The target is a *Streptomyces* protein containing a Protein NO VEIN C-terminal domain, and the sequence used here may cover only one domain. The binding site runs along a helix and takes in neighboring strands and loops.

Target sequence: MPTTQRQGPARGSTRGAGGAPCARTLATTHYEAQGWSVENLGKPYDLRCTRGTEERHVEVKGTTGAATSVELTINEVLHTRDNDNTVDLYVVSDIKVDTATDHYTPSGGTVSHYPDWEPAEEDLRPRKYEYRLPDLTA

Starting design, a 79-residue helical minibinder: RTALESAEQARAELGEQMIQLALNAPGEYFEALLPSFYEFVRAISAAEENGETERSLRRVSRAQRILERRVRRARERAQ

Here is the predicted structure of the unmutated complex.
Amino acid sequence: MPTTQRQGPARGSTRGAGGAPCARTLATTHYEAQGWSVENLGKPYDLRCTRGTEERHVEVKGTTGAATSVELTINEVLHTRDNDNTVDLYVVSDIKVDTATDHYTPSGGTVSHYPDWEPAEEDLRPRKYEYRLPDLTA
Amino acid sequence: RTALESAEQARAELGEQMIQLALNAPGEYFEALLPSFYEFVRAISAAEENGETERSLRRVSRAQRILERRVRRARERAQ
């Protein structure tokens, strides 16, 4: 019996044919339908969309939770602050995963699309810190 | 409105219908449509890049018809 590798639900690690669509694939479909050429990156942002001389960078978030909040890294926030960048946020929320079987099959969802997006500081709340340990001096 | 502009509008509308299908039905319905959607996108792109010839517009029209039929069938099966 082959080993099932699971990294936790709703991480968007499932790709391609045969699986449930992930938020990244839905976002790609949307932008291609609107006439963009889409390059899937992962870093420093999820999608690079080009159309003629226009370029947009897309952050994609998928969650089983409600569309009330998403998590952002500091680098994602700083990317939106750079005036040379045009950033969109594409959120798929309310994703349903049936865990009653041995097979996860994500389904459903709600799309929230925020073109020309830059989060205001008052809408951001820190959730986790990296603490750099001081050197130990004997 | 040109034939290519009409196809571009259909591309936008069919993409939206595919996304709604993915949100309201098992993901297999959406995934099955992707090859036809990609062919339609490629046909339009080729016509834009290489010119609107009789051959390129036939490719666009055929790809559009195929995708429209498959989206309709997928939506019917998903009900």

All structures and mutation effects here are inferred from computer predictions, not measured. Mutations always go into the binder's running best, initially the starting design.

## Design 1: E31M/F37L

On the binder's second helix, Glu31 grazes the target's Gly16–Pro21 stretch, while Phe37 rests on target Thr29, Glu32 and Ala33. If you tried E31M/F37L, what would you anticipate?

Result: A steep decline in predicted binding, with no reliable pose. Leucine may cover the target helix less fully than a flat ring, though Met31 could contribute.

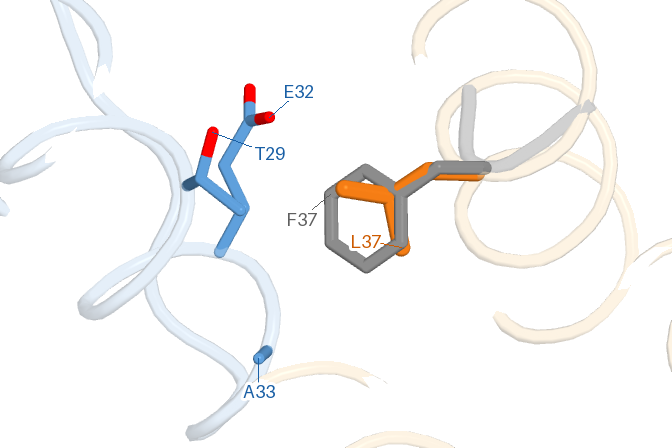
F37L overlaid on the earlier pose near target Thr29, Glu32 and Ala33, with old side chains gray, new ones orange and target residues blue. These views use one predicted model apiece and draw its polar contacts as dashes; only those that persist from model to model count as bonds in the text.

## Design 2: E8D/F37R

Glu8, on the binder's first helix, has no lasting contact, while Phe37 lies against the target helix. Should E8D/F37R be avoided?

Result: Yes, predicted binding drops sharply and the binder's placement becomes uncertain. Arginine could in principle pair with target Glu32, but probably replaces the ring's packing poorly.

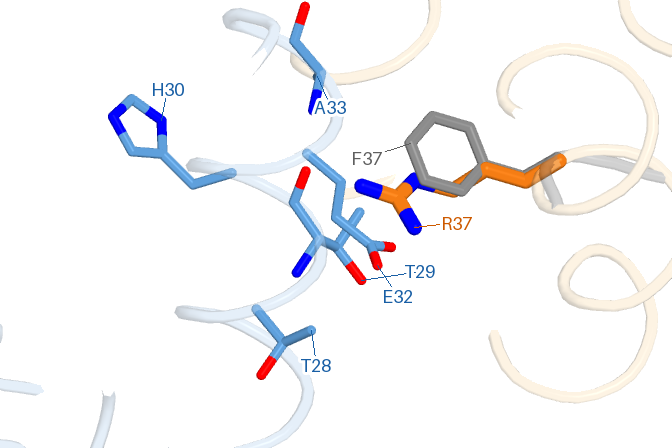
F37R overlaid near target Thr29, Glu32 and Ala33.

## Design 3: R11E/F37Y

The binder's Arg11 leans on target Ala33 and hydrogen-bonds to its backbone. Phe37 touches the same alanine. What is the expected outcome of R11E/F37Y?

Result: Probably much weaker binding, with no dependable pose. Glutamate cannot donate arginine's hydrogen bond, so tyrosine's extra hydroxyl need not be the cause.

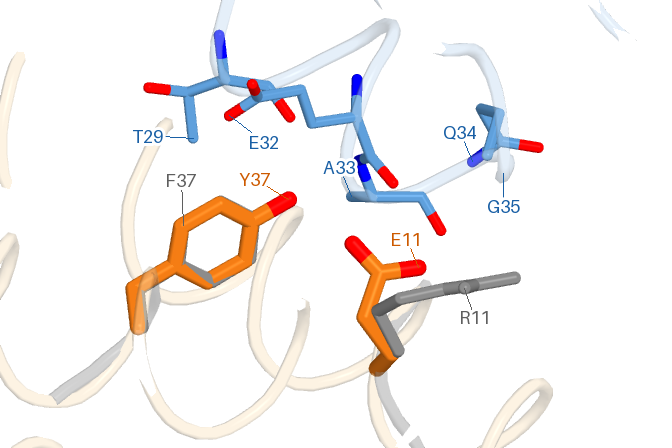
R11E and F37Y overlaid near target Thr29, Glu32 and Ala33.

## Design 4: A22S/E31D

The binder's Ala22 brushes target Pro21, Leu26 and Gly108, and Glu31 skims the glycine-rich stretch. Is A22S/E31D predicted to be affinity-enhancing, affinity-reducing or neutral?

Result: Strongly affinity-reducing in the model, which finds no convincing pose. Such light contacts do not explain the loss, though both new residues favor helices less.

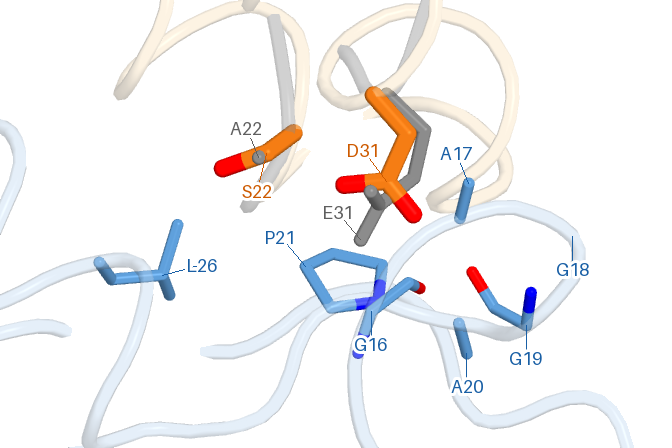
A22S and E31D overlaid near target Gly16–Pro21 and Leu26.

## Design 5: L23F/E31Y

Leu23, late in the binder's first helix, sits against target Gly109 and Val111, while Glu31 makes only glancing contact. What does L23F/E31Y do to the interaction?

Result: It loosens the predicted interaction, and the pose shifts. Phe23 keeps leucine's partners and adds target Gln7, Leu26, Val92 and Gly108. Tyr31 lies on target Pro21 and hydrogen-bonds to the backbone of target Cys22. The larger rings may gain these contacts at the expense of the overall fit.

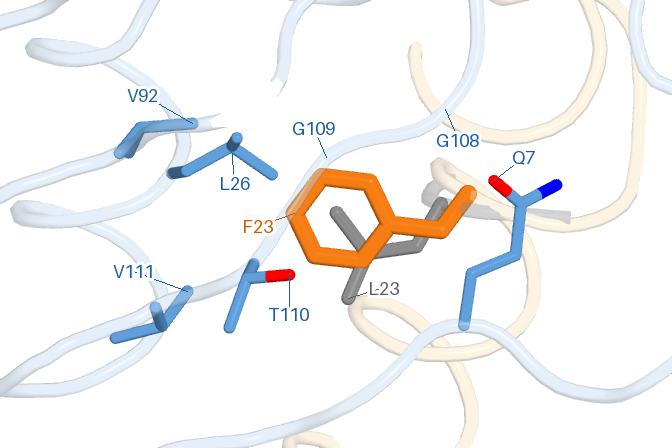
L23F near target Leu26, Gly109 and Val111, with the old binder laid onto the new pose.

## Design 6: A25E/E31R

Ala25, in a binder loop, has no regular target partner, and Glu31 only grazes the stretch ending at target Pro21. What would you anticipate from A25E/E31R?

Result: A large predicted decline, leaving no trustworthy pose. The contacts offer no clear reason, although every variant replacing Glu31 has lost ground so far.

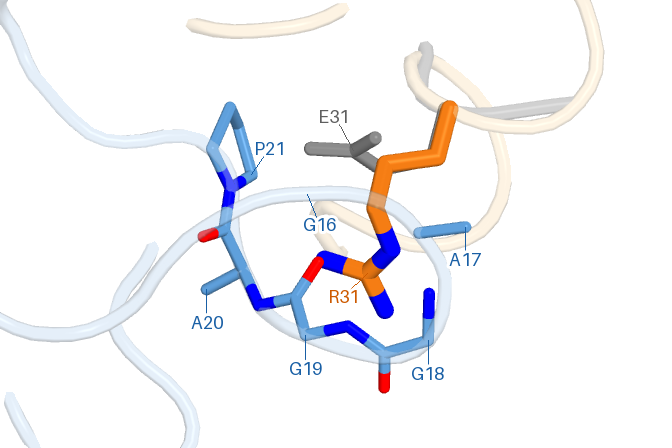
E31R overlaid near target Gly16–Pro21.

## Design 7: A22F/L34K

The binder's Ala22 lightly meets target Pro21, Leu26 and Gly108, and its Leu34 brushes target Thr25 and Thr29. Should A22F/L34K be avoided?

Result: Yes, modelled binding falls steeply and no pose is well supported. Phenylalanine may crowd a tight space, or lysine may bring charge where a nonpolar side chain fits better.

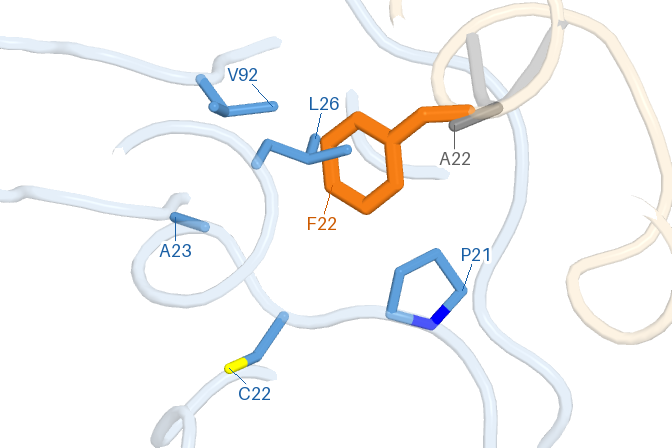
A22F overlaid near target Pro21, Leu26 and Val92.

## Design 8: F30Y/E31V

The binder's Phe30 nestles against target Pro21, Thr25, Leu26 and Thr29, with Glu31 at the interface's edge. What is the expected outcome of F30Y/E31V?

Result: Probably greatly diminished binding, in a shifted pose. Tyr30 retains those partners and hydrogen-bonds to target Thr29 and the backbone of target Thr25, while Val31 just reaches target Gly19. The new bonds may not repay the cost of burying a hydroxyl, or valine may weaken the helix.

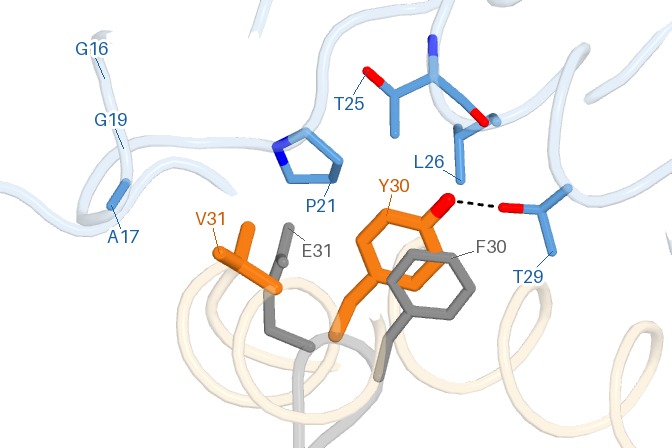
F30Y and E31V near target Pro21, Thr25, Leu26 and Thr29.

## Design 9: L23R/L34N

The binder's Leu23 covers target Gly109 and Val111, and Leu34 skims target Thr25 and Thr29. How would you classify the predicted effect of L23R/L34N?

Result: Strongly affinity-reducing, with the modelled placement left uncertain. Both mutations make a hydrophobic side chain polar, which probably costs nonpolar packing.

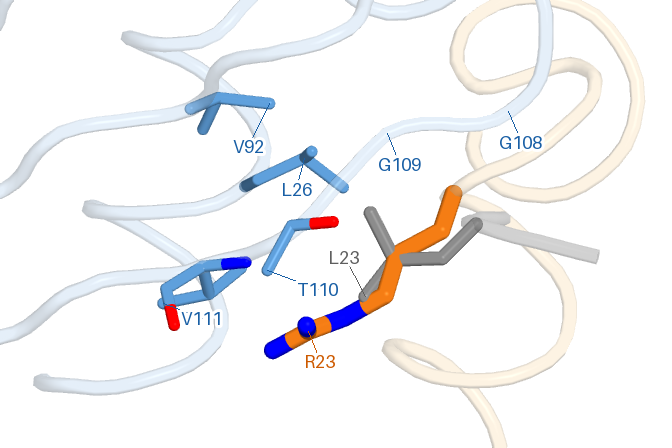
L23R overlaid near target Leu26, Gly109 and Val111.

## Design 10: A12M/A25F

The binder's Ala12 shares a backbone-to-backbone hydrogen bond with target Ala33, while Ala25 makes no lasting contact. What does A12M/A25F do to the interaction?

Result: It greatly loosens the predicted interaction, and no reliable pose remains. Backbones must approach closely to bond, so methionine may be too bulky, though Phe25 could also interfere.

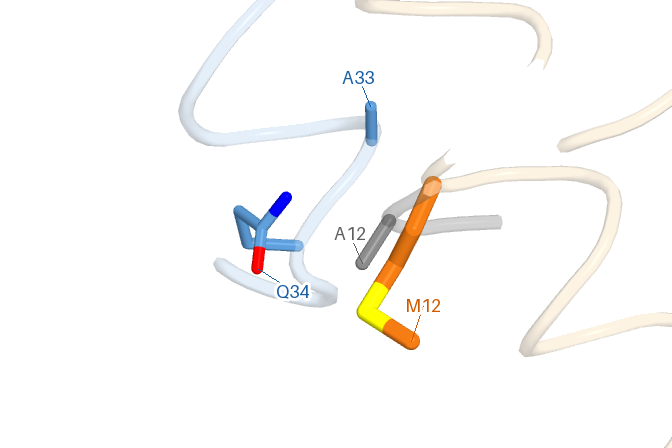
A12M near target Ala33 and Gln34.

## Design 11: S36D/Q64R

Neither Ser36, on the binder's second helix, nor Gln64, on its third, consistently touches the target. What would you anticipate from S36D/Q64R?

Result: A predicted improvement, making this the running best. Asp36 and Arg64 have no lasting target contacts either, so the interface does not explain the gain. An effect on the binder's own fold is possible.

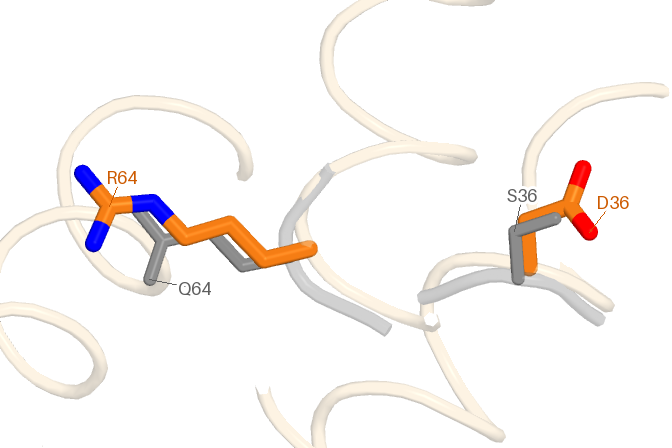
S36D and Q64R, with no target residue close enough to draw.

## Design 12: A12S/G27P

The binder's Ala12 bonds to target Ala33 through the backbone, and Gly27, early in the second helix, brushes target Pro106. Should A12S/G27P be avoided?

Result: Not necessarily; it is predicted to be about neutral, and is not carried forward. Ser12 hydrogen-bonds to target Gln34, but the backbone bond drops out, while Pro27 rests on target Pro21. Gains and losses may cancel.

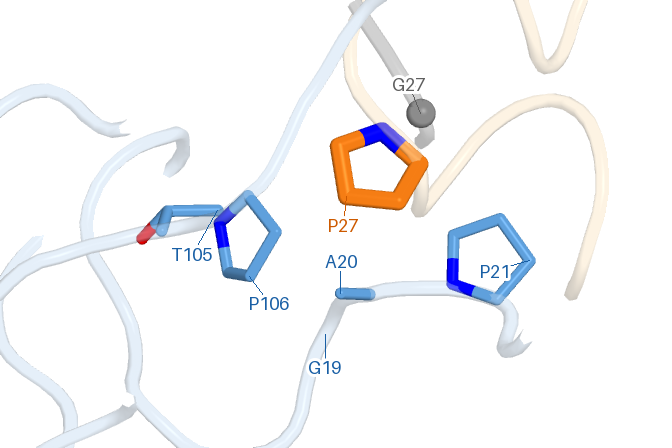
G27P near target Pro21 and Pro106.

## Design 13: E16K/L34P

In the running best, Glu16 has no regular target partner, and Leu34 sits against target Thr25. What is the expected outcome of E16K/L34P?

Result: Probably much weaker binding, without a credible pose. Like lysine and asparagine, proline sacrifices leucine's packing, and it may also kink the helix carrying the binder's Phe30 and Phe37.

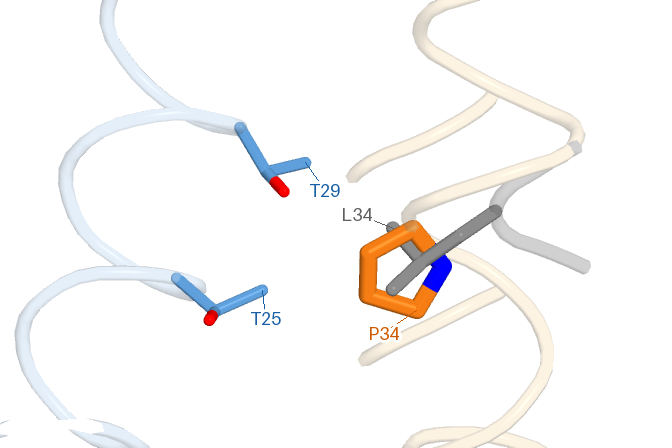
L34P overlaid near target Thr25 and Thr29.

## Design 14: E16D/F37H

The binder's Glu16 makes no steady contact, whereas Phe37 covers target Thr29, Glu32 and Ala33. Is E16D/F37H predicted to enhance affinity, reduce it or leave it alone?

Result: It sharply reduces modelled affinity, and the pose is unresolved. Histidine is smaller and more polar. Together with the leucine, arginine and tyrosine variants, this suggests a need for a large nonpolar ring, although each carries a second mutation.

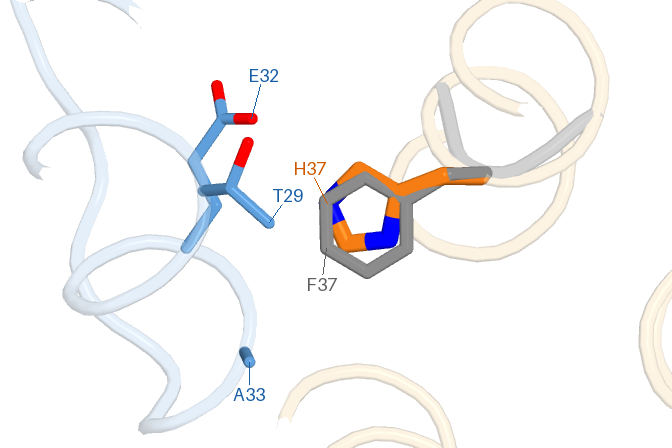
F37H overlaid near target Thr29, Glu32 and Ala33.

## Design 15: R11Y/E28R

The binder's Arg11 both touches and hydrogen-bonds to target Ala33, while Glu28 has no lasting contact. What does R11Y/E28R do to the interaction?

Result: It loosens the predicted interaction drastically, leaving no dependable pose. Like glutamate, tyrosine probably cannot reproduce arginine's flexible reach to the backbone at the target helix's end. The charge reversal at position 28 may also matter.

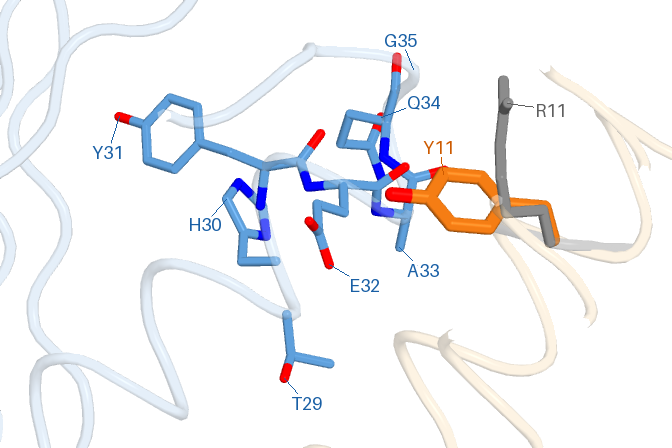
R11Y overlaid near target Glu32, Ala33 and Gln34.

## Design 16: I19T/Y38F

The binder's Ile19 presses on target Thr29 and His30, and Tyr38 grazes target Thr25 and Glu32. What would you anticipate from I19T/Y38F?

Result: A large predicted decline, with a shifted pose. Thr19 loses isoleucine's partners and only brushes target Leu26, while Phe38 settles against target Glu32. Smaller, more polar threonine probably leaves the interface underfilled.

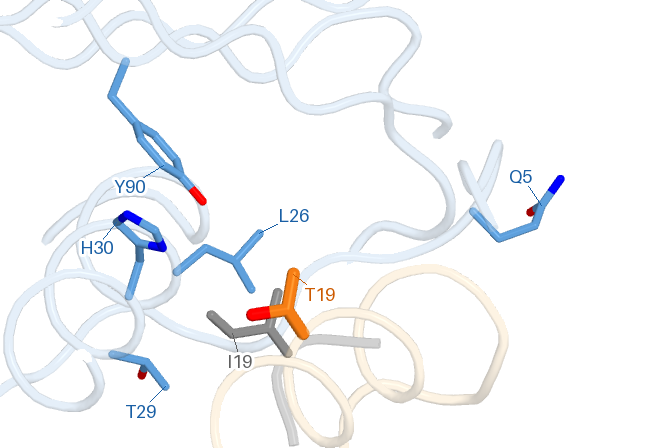
I19T near target Leu26, Thr29 and His30.

## Design 17: A12S/Y38R

The binder's Ala12 holds its backbone bond to target Ala33, and Tyr38 lightly meets target Thr25 and Glu32. Should A12S/Y38R be avoided?

Result: No, it boosts predicted binding and becomes the running best. Ser12 keeps the backbone bond and adds a hydrogen bond to target Gln34, while Arg38 makes no lasting contact. Serine's small polar side chain may suit this close approach, but A12S/G27P was neutral, so neither mutation can claim the gain alone.

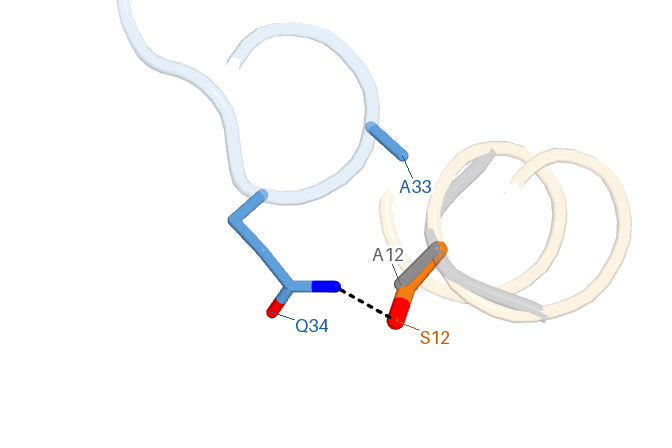
A12S near target Ala33 and Gln34.

## What this target wants

The best design overall carries A12S/S36D/Q64R/Y38R. It is predicted to bind better than the start, with a confidently modelled interface.

Final sequence: RTALESAEQARSELGEQMIQLALNAPGEYFEALLPDFREFVRAISAAEENGETERSLRRVSRARRILERRVRRARERAQ

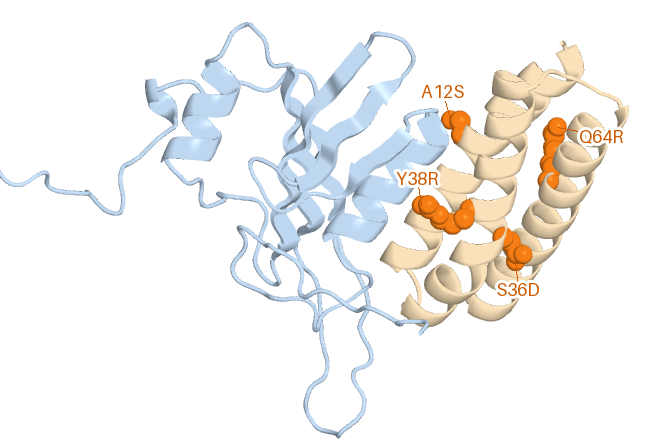
The final complex, with the target pale blue, the binder pale orange and the mutated side chains as orange spheres.

The predictions favor keeping the binder's hydrophobic face. Phenylalanines at 30 and 37 cover the target from Pro21 along the helix to Ala33. Aliphatic side chains complete the fit: Ile19 on target Thr29 and His30, Leu23 on target Gly109 and Val111, and Leu34 on target Thr25.

At the target helix's end, they favor binder Arg11 bonding to the backbone of target Ala33, and a small residue at 12, where serine can also reach target Gln34. The accepted charged residues, at binder positions 36, 38 and 64, make no lasting target contact.

The predictions disfavor making the hydrophobic face more polar, adding bulk at binder positions 12, 22 or 23, putting proline in mid-helix, and replacing the lightly touching Ala22 or Glu31. Extra contacts alone do not guarantee a better prediction. Because every mutation comes paired with another, these preferences remain inferences.